# Side-chain swaps in a minibinder against a RING-CH-type domain-containing protein

The target is a RING-CH-type domain-containing protein from Bacteria candidate phyla, possibly a single domain of it. The binder is an 83-residue minibinder.

Target sequence: MNLDRIRAAVREKLDSGDLPPEKCLITWFGPGSGQLCVVCERVIAAADIECECEHPRGGLMRFHQACFAAWDEARQDMAPA

Starting binder sequence: SRRVLKEVKVPFKGAIITIEYVIEEETGRLLIAVAVEGLPSRRELRRAFDIFASLVGTSLSPSDIEAAFETTWRKVERRKRKQ

Predicted complex (target, then binder):
């Protein structure tokens, strides 16, 4: 999925409340778990880098690397949320 | 559950960088956890990651370590721009 579509999905989910705007308590990095990305809703394959956010409201959120970057940027623009 | 196998905690004048080598016990997945206190320079962040890479040797993929570094730097860079 291209960056413009990722950014649009992030904005939609932040606006709807499907994604929370607070920062992660802990961030983890590793090979994809085979589970769904919270932004694009596609599988994070083992060959992909998975960014994982332990979130105070959202629990463990799993992201493709580009999706995480887009969420992290957009949520910071919502400061001081 | 996730268990820390190795950890480095690298202090600098204005920042503390903690990098952990972690196993997800249910799956055996090996993960990198990164925590940054303060606002390190890119060079300081790189130094902490070099120490971590030396500690873990070949246990983790260099591309996973580099991805963790780059993602962490982008977060720090954005925080610096807001200040």

At the site, the binder's third strand pairs with a target strand that includes Thr27, Trp28 and Phe29. The binder's second helix lies across target Phe29 and Ile49 and continues along a target helix bearing Gln65, Phe68, Asp72 and Glu73. All complexes here are computer models, so structures and binding outcomes alike are predicted rather than measured.

Each round makes one swap in the parent sequence, meaning the best design so far.

## Round 1: leucine in place of Arg78

Binder Arg78, on the second helix, forms a salt bridge with target Asp72 and rests against Glu73. The leucine variant's affinity is estimated to be higher than that of the starting design, and it becomes the parent sequence.

Leu78 gives up the salt bridge but still meets target Glu73. Nonpolar contact with that glutamate's carbon stem may be enough here.

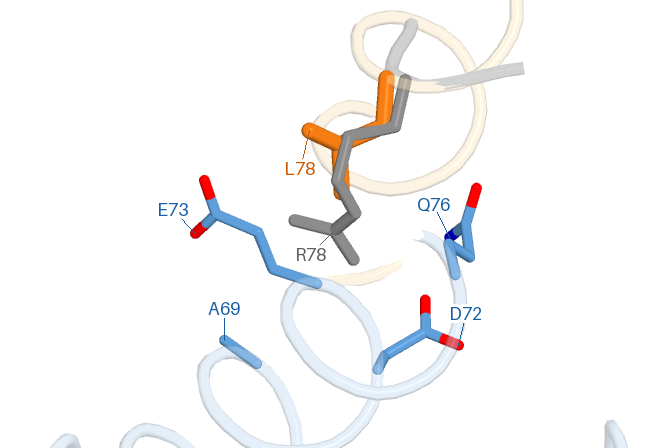
Leucine (orange) in place of binder Arg78 (gray), with target Ala69, Asp72, Glu73 and Gln76 in blue. Dashes in these pictures mark polar contacts in a single prediction; the discussion ignores those that don't recur across predictions.

## Round 2: alanine in place of Lys82

Near the end of the same helix, binder Lys82 hydrogen-bonds to the backbone of target Gln76. The predicted affinity with alanine roughly equals that of the parent sequence, so lysine stays.

Ala82 only grazes target Gln76, which suggests that the hydrogen bond contributes little.

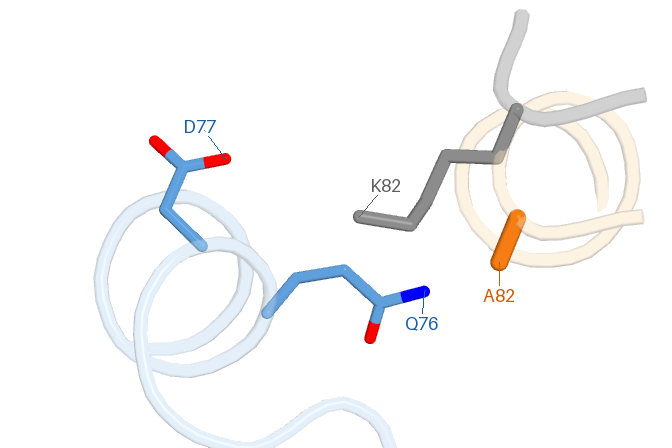
Alanine in place of binder Lys82, with target Gln76 and Asp77.

## Round 3: tryptophan in place of Arg29

Binder Arg29, on the third strand, forms salt bridges with target Glu50 and Glu52. It also hydrogen-bonds to the target backbone at Pro31, touches Ser33 and sits near the like-charged Arg62. In predicted binding, the tryptophan variant is severely impaired, and it is dropped.

The variant cannot be placed reliably on the target. One possibility is that the broad, rigid ring does not fit where a flexible chain does.

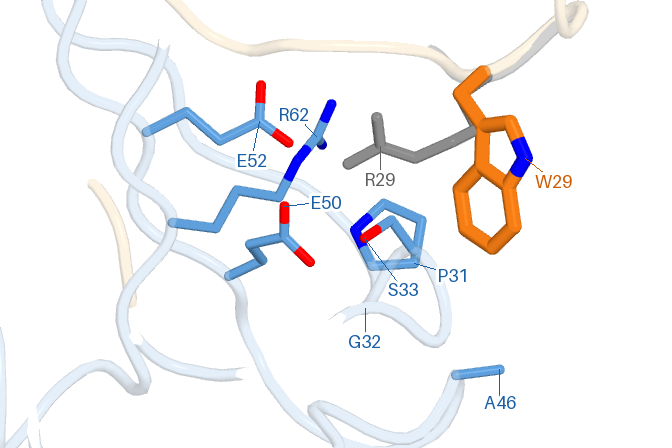
Tryptophan in place of binder Arg29, overlaid on the parent's pose, with target Pro31, Ser33, Glu50, Glu52 and Arg62.

## Round 4: leucine in place of Asp64

Binder Asp64, on the second helix, lies against target Ile49 and is changed to leucine. What follows is a large enhancement of predicted binding, and the swap joins the parent sequence.

Leu64 keeps the contact with target Ile49 and also reaches Phe29 and Gly30. A carboxylate is costly to shield from water, so this nonpolar patch probably suits a hydrocarbon side chain much better.

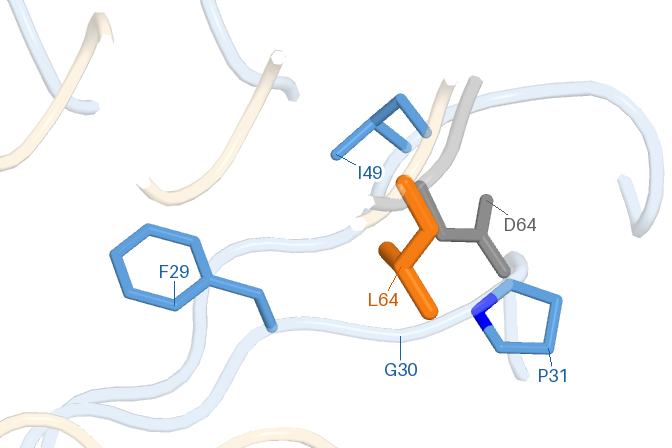
Leucine in place of binder Asp64, with target Phe29, Gly30, Pro31 and Ile49.

## Round 5: arginine in place of Lys75

In the current parent sequence, Lys75 of the second helix hydrogen-bonds to target Thr27 and leans on Phe68. The arginine variant's affinity is estimated to be close to the parent's, and the swap is not kept.

Arginine preserves these contacts and adds a salt bridge to target Asp72. The attraction may do little more than repay the cost of drawing the charges out of water.

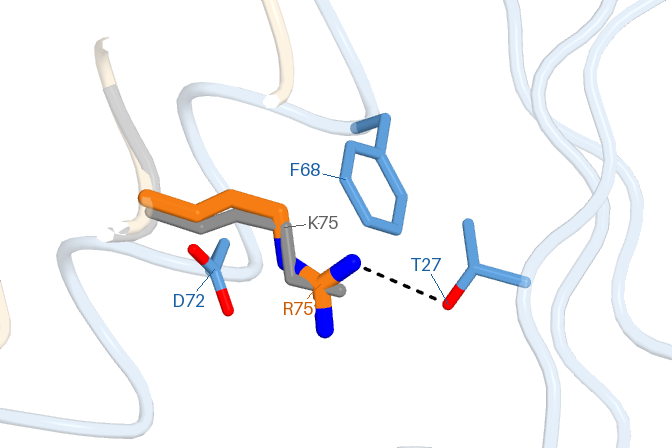
Arginine in place of binder Lys75, with target Thr27, Phe68 and Asp72.

## Round 6: aspartate in place of Ile32

Binder Ile32, on the third strand, pairs with target Phe29 through backbone hydrogen bonding. The computed affinity with aspartate trails far behind that of the parent sequence, which keeps isoleucine.

The model gives no dependable arrangement for this complex. Aspartate has the same backbone groups, but it is a poor strand former and brings charge toward a nonpolar surface. Either effect could disrupt the pairing.

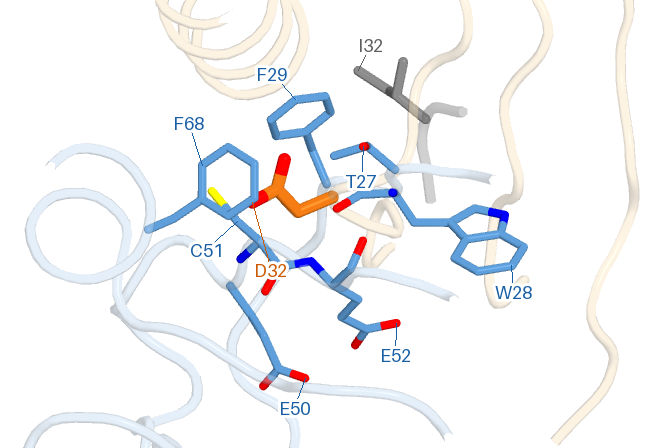
Aspartate in place of binder Ile32, overlaid on the parent's pose, with target Thr27, Trp28, Phe29 and Phe68.

## Round 7: arginine in place of Ala67

Binder Ala67, on the second helix, touches target Ile49. With arginine there, modelled binding is impaired, so alanine stays.

Arg67 still touches target Ile49 and adds packing and hydrogen bonding with Gln65. These additions do not explain the decline, though confining a large, charged group beside a nonpolar patch may cost more than they return.

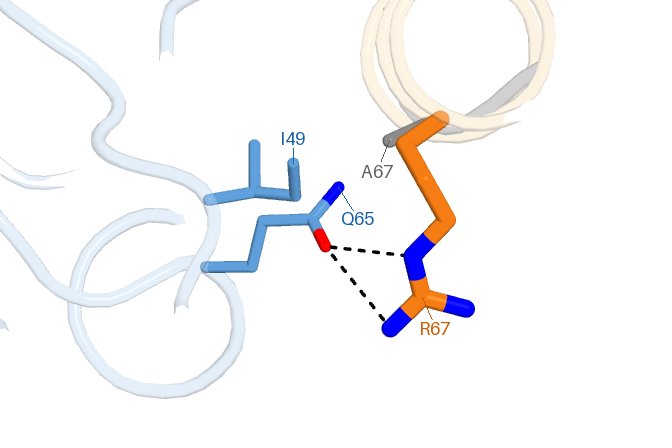
Arginine in place of binder Ala67, with target Ile49 and Gln65.

## Round 8: methionine in place of Arg29

Binder Arg29, the partner of target Glu50, Glu52, Pro31 and Ser33, is now changed to methionine. The prediction is essentially no net effect on binding, and arginine remains.

Met29 rests on target Pro31 without the salt bridges, while binder Lys75 gains a hydrogen bond to the backbone of target Cys24. Charge at position 29 thus appears dispensable, making shape the likelier problem with tryptophan.

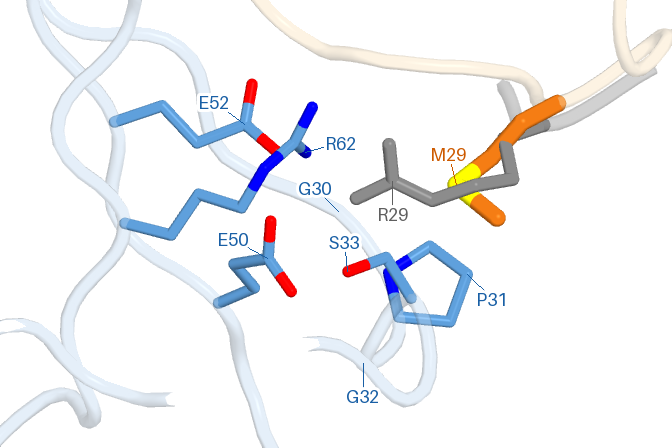
Methionine in place of binder Arg29, with target Pro31, Ser33, Glu50 and Glu52.

## Round 9: methionine in place of Arg2

Binder Arg2, on the first strand, lies against target Trp28 and forms a salt bridge with Glu52, close to Arg62. The methionine variant's affinity is estimated to be lower than that of the parent sequence, and it is set aside.

Met2 keeps the tryptophan contact but loses the salt bridge, the likely cause of the drop. Elsewhere, binder Glu24 pairs with target Arg62 while approaching the like-charged Glu52, and binder Leu31 meets target Phe29.

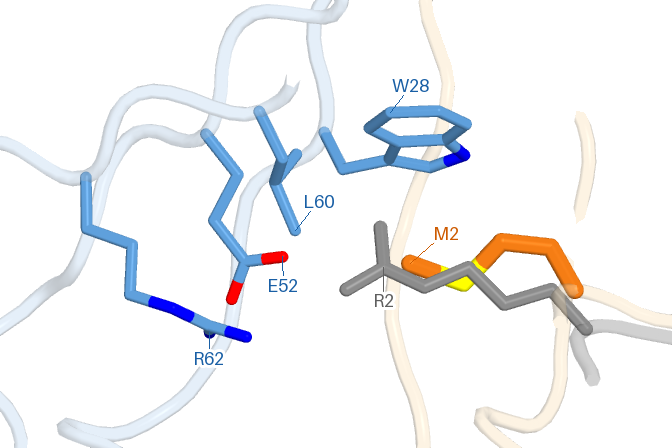
Methionine in place of binder Arg2, with target Trp28, Glu52, Leu60 and Arg62.

## Round 10: methionine in place of Lys75

Binder Lys75 hydrogen-bonds to target Thr27 and lies along Phe68. The predicted affinity conferred by methionine exceeds that of the parent sequence, and this swap is carried forward.

Met75 loses the hydrogen bond and stays against target Phe68. Since arginine offers no gain here, the aromatic ring seems to prefer an uncharged, nonpolar neighbor.

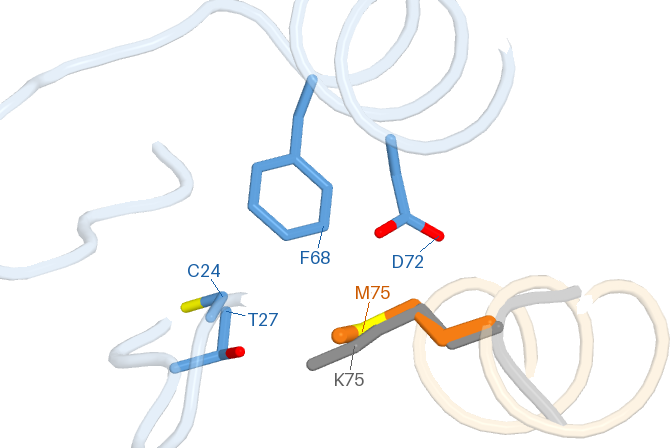
Methionine in place of binder Lys75, with target Cys24, Thr27, Phe68 and Asp72.

## Round 11: leucine in place of Ala67

Binder Ala67 offers only a methyl group to target Ile49. In terms of predicted binding, the leucine variant is about unchanged, and alanine is retained.

Leu67 reaches target Gln65 as well as Ile49. There appears to be room for a larger residue, so arginine's penalty may come from its charge or extra length.

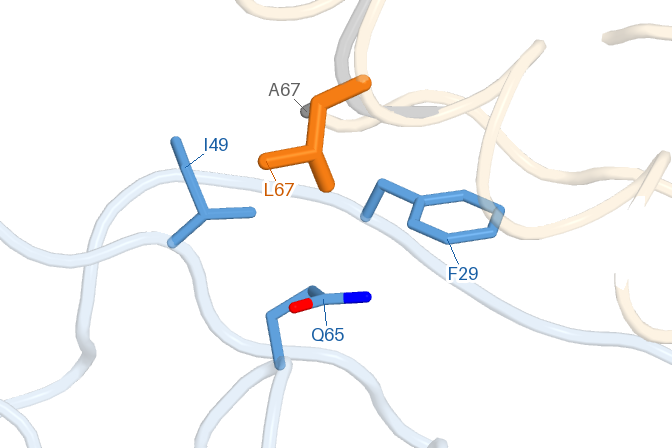
Leucine in place of binder Ala67, with target Phe29, Ile49 and Gln65.

## Round 12: leucine in place of Glu24

Binder Glu24, on the second strand, has only marginal contact with target Arg62. Changing it to leucine brings a large impairment of predicted binding, and the parent sequence stands.

Leu24 has no consistent contact with the target, and binder Arg29 no longer sits near target Arg62. These changes do not account for so large a loss. Glutamate might support the binder's own structure or balance nearby positive charges.

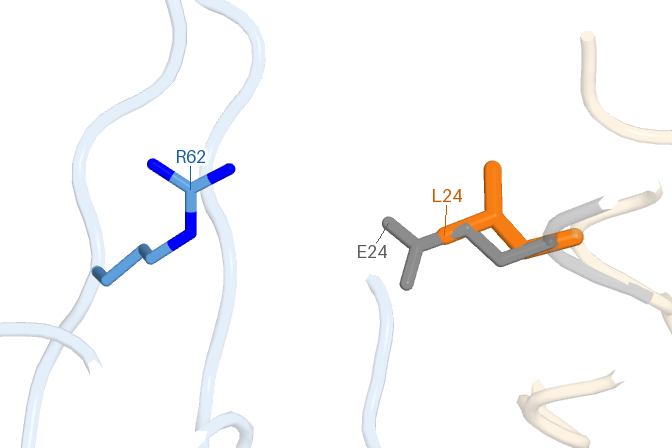
Leucine in place of binder Glu24, with target Arg62.

## Round 13: lysine in place of Arg79

Binder Arg79, on the second helix, touches target Lys23 and lies near target Arg75. The lysine variant's affinity is estimated to be similar to that of the parent sequence, so arginine stays.

Lys79 makes a backbone hydrogen bond with target Gln76 but is close to the charge of target Lys23. It may simply trade one repulsion for another.

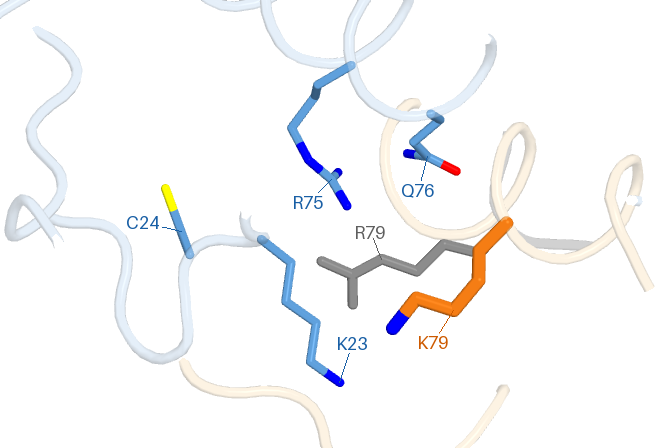
Lysine in place of binder Arg79, with target Lys23, Cys24, Arg75 and Gln76.

## Round 14: arginine in place of Leu78

Binder Leu78 rests on target Glu73, and this swap restores the starting residue. The computed affinity with arginine about equals that of the parent sequence, which keeps leucine.

Arg78 recovers the salt bridge with target Asp72 and touches Glu73 and Gln76. Leucine's advantage in round 1 does not reappear with binder Leu64 and Met75 present, so it may depend on the surrounding sequence.

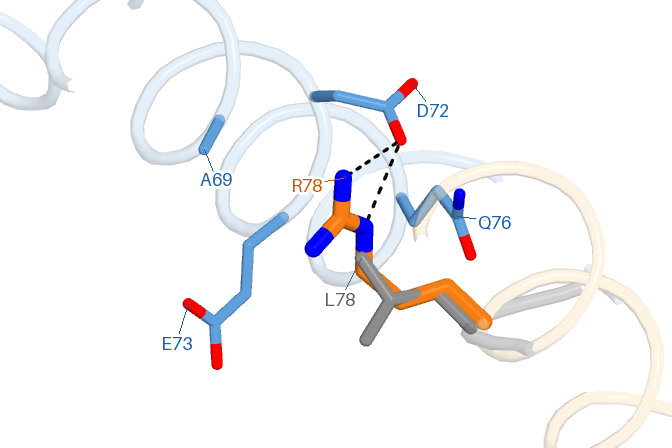
Arginine in place of binder Leu78, with target Ala69, Asp72, Glu73 and Gln76.

## Round 15: lysine in place of Arg2

Binder Arg2 contacts target Trp28 and pairs with Glu52. With lysine, modelled binding is essentially unchanged, and the swap is not adopted.

Lys2 maintains these interactions. As with methionine, binder Leu31 meets target Phe29 and binder Glu24 approaches target Glu52. Since lysine is tolerated where methionine is not, positive charge is probably what matters.

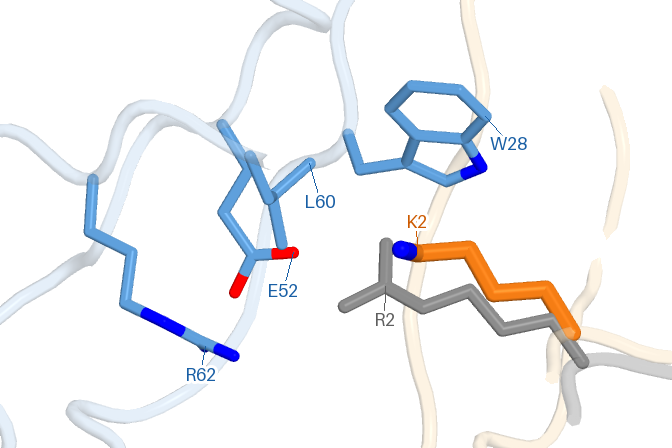
Lysine in place of binder Arg2, with target Trp28, Glu52, Leu60 and Arg62.

## Round 16: methionine in place of Leu64

Binder Leu64, which covers target Phe29, Gly30 and Ile49, is changed to methionine. No appreciable effect on binding is predicted, and leucine stays.

Met64 covers the same patch and extends to target Pro31. Nonpolar character seems to count for more than exact shape.

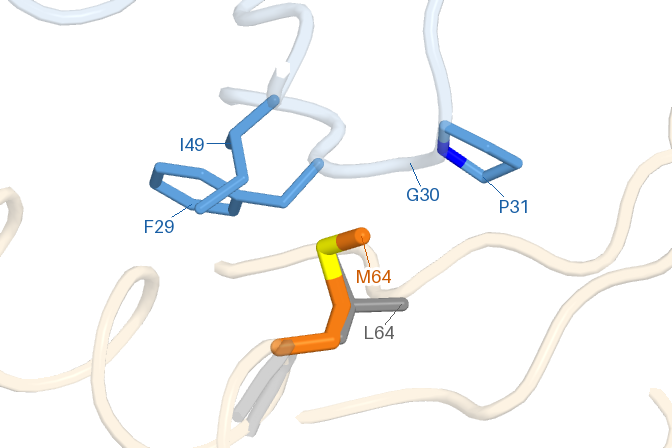
Methionine in place of binder Leu64, with target Phe29, Gly30, Pro31 and Ile49.

## Round 17: serine in place of Thr71

Binder Thr71, on the second helix, sits against target Phe29 and Phe68 and hydrogen-bonds to Gln65. The serine variant's affinity is estimated to be close to that of the parent sequence, so threonine remains.

Ser71 loses touch with target Phe68 but keeps the other interactions, suggesting that threonine's methyl group adds little.

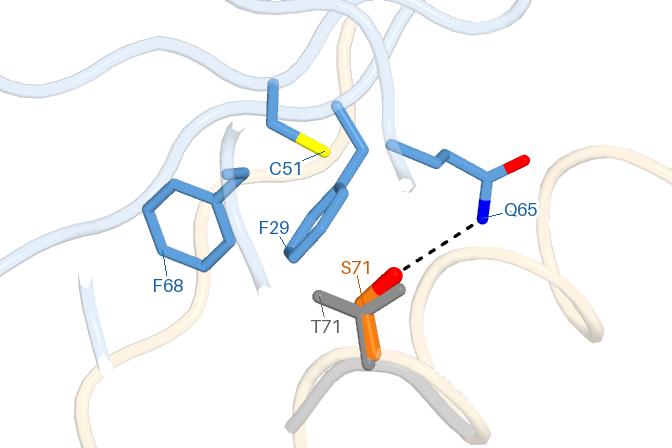
Serine in place of binder Thr71, with target Phe29, Cys51, Gln65 and Phe68.

## Round 18: methionine in place of Arg79

Binder Arg79 lies beside the positively charged target residues Lys23 and Arg75. The expected affinity with methionine roughly matches that of the parent sequence, which is left as it is.

Met79 makes a backbone hydrogen bond with target Gln76 and no longer touches Lys23. Removing the charge brings no clear gain, so any repulsion here is probably weak.

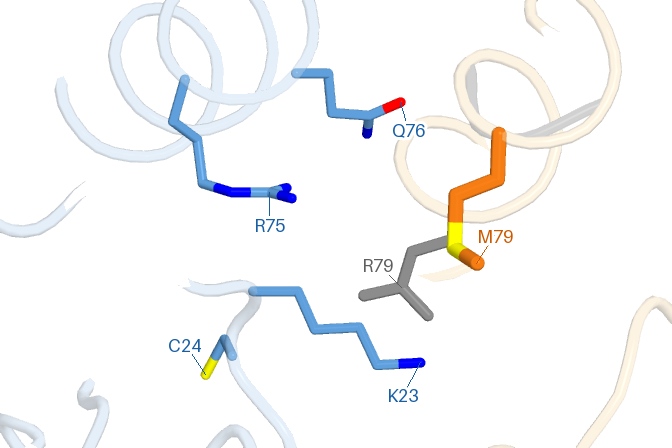
Methionine in place of binder Arg79, with target Lys23, Cys24, Arg75 and Gln76.

## The resulting design

The best design overall is the round 10 variant, with leucine in place of Asp64, methionine in place of Lys75 and leucine in place of Arg78. It is predicted to bind far better than the starting design, and its interface is modelled with confidence.

Final binder sequence: SRRVLKEVKVPFKGAIITIEYVIEEETGRLLIAVAVEGLPSRRELRRAFDIFASLVGTSLSPSLIEAAFETTWRMVELRKRKQ

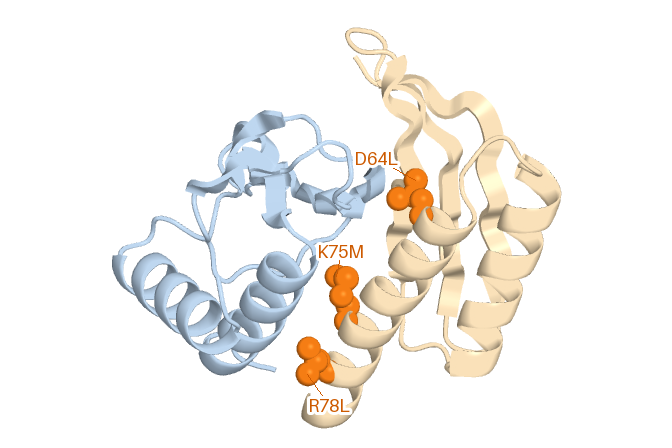
The whole final complex, with the target pale blue, the binder pale orange, and binder Leu64, Met75 and Leu78 as orange spheres.

## What this target wants from a binder

The predictions favor a paired strand flanked by a helix with a largely nonpolar face. On the strand, binder Ile32 and Val34 hydrogen-bond to the target backbone at Phe29 and Thr27, while binder Leu31 and Ala33 meet target Trp28.

On the helix, they favor leucine or methionine at position 64, over target Phe29, Gly30 and Ile49, and methionine at 75, against target Phe68. Alanine or leucine serves at binder position 67, and threonine or serine at 71. The preference for leucine at 78 is less certain, and positions 79 and 82 tolerate the swaps tried.

Among the binder's charges, the models favor arginine or lysine at position 2, facing target Glu52, and keeping Glu24 despite its scant contact. Position 29 accepts a flexible chain, either arginine or methionine.

The predictions argue against aspartate at binder positions 32 and 64, tryptophan at 29, leucine at 24, arginine at 67 and methionine at 2. An added salt bridge or hydrogen bond is not by itself a reason to expect tighter binding to this target.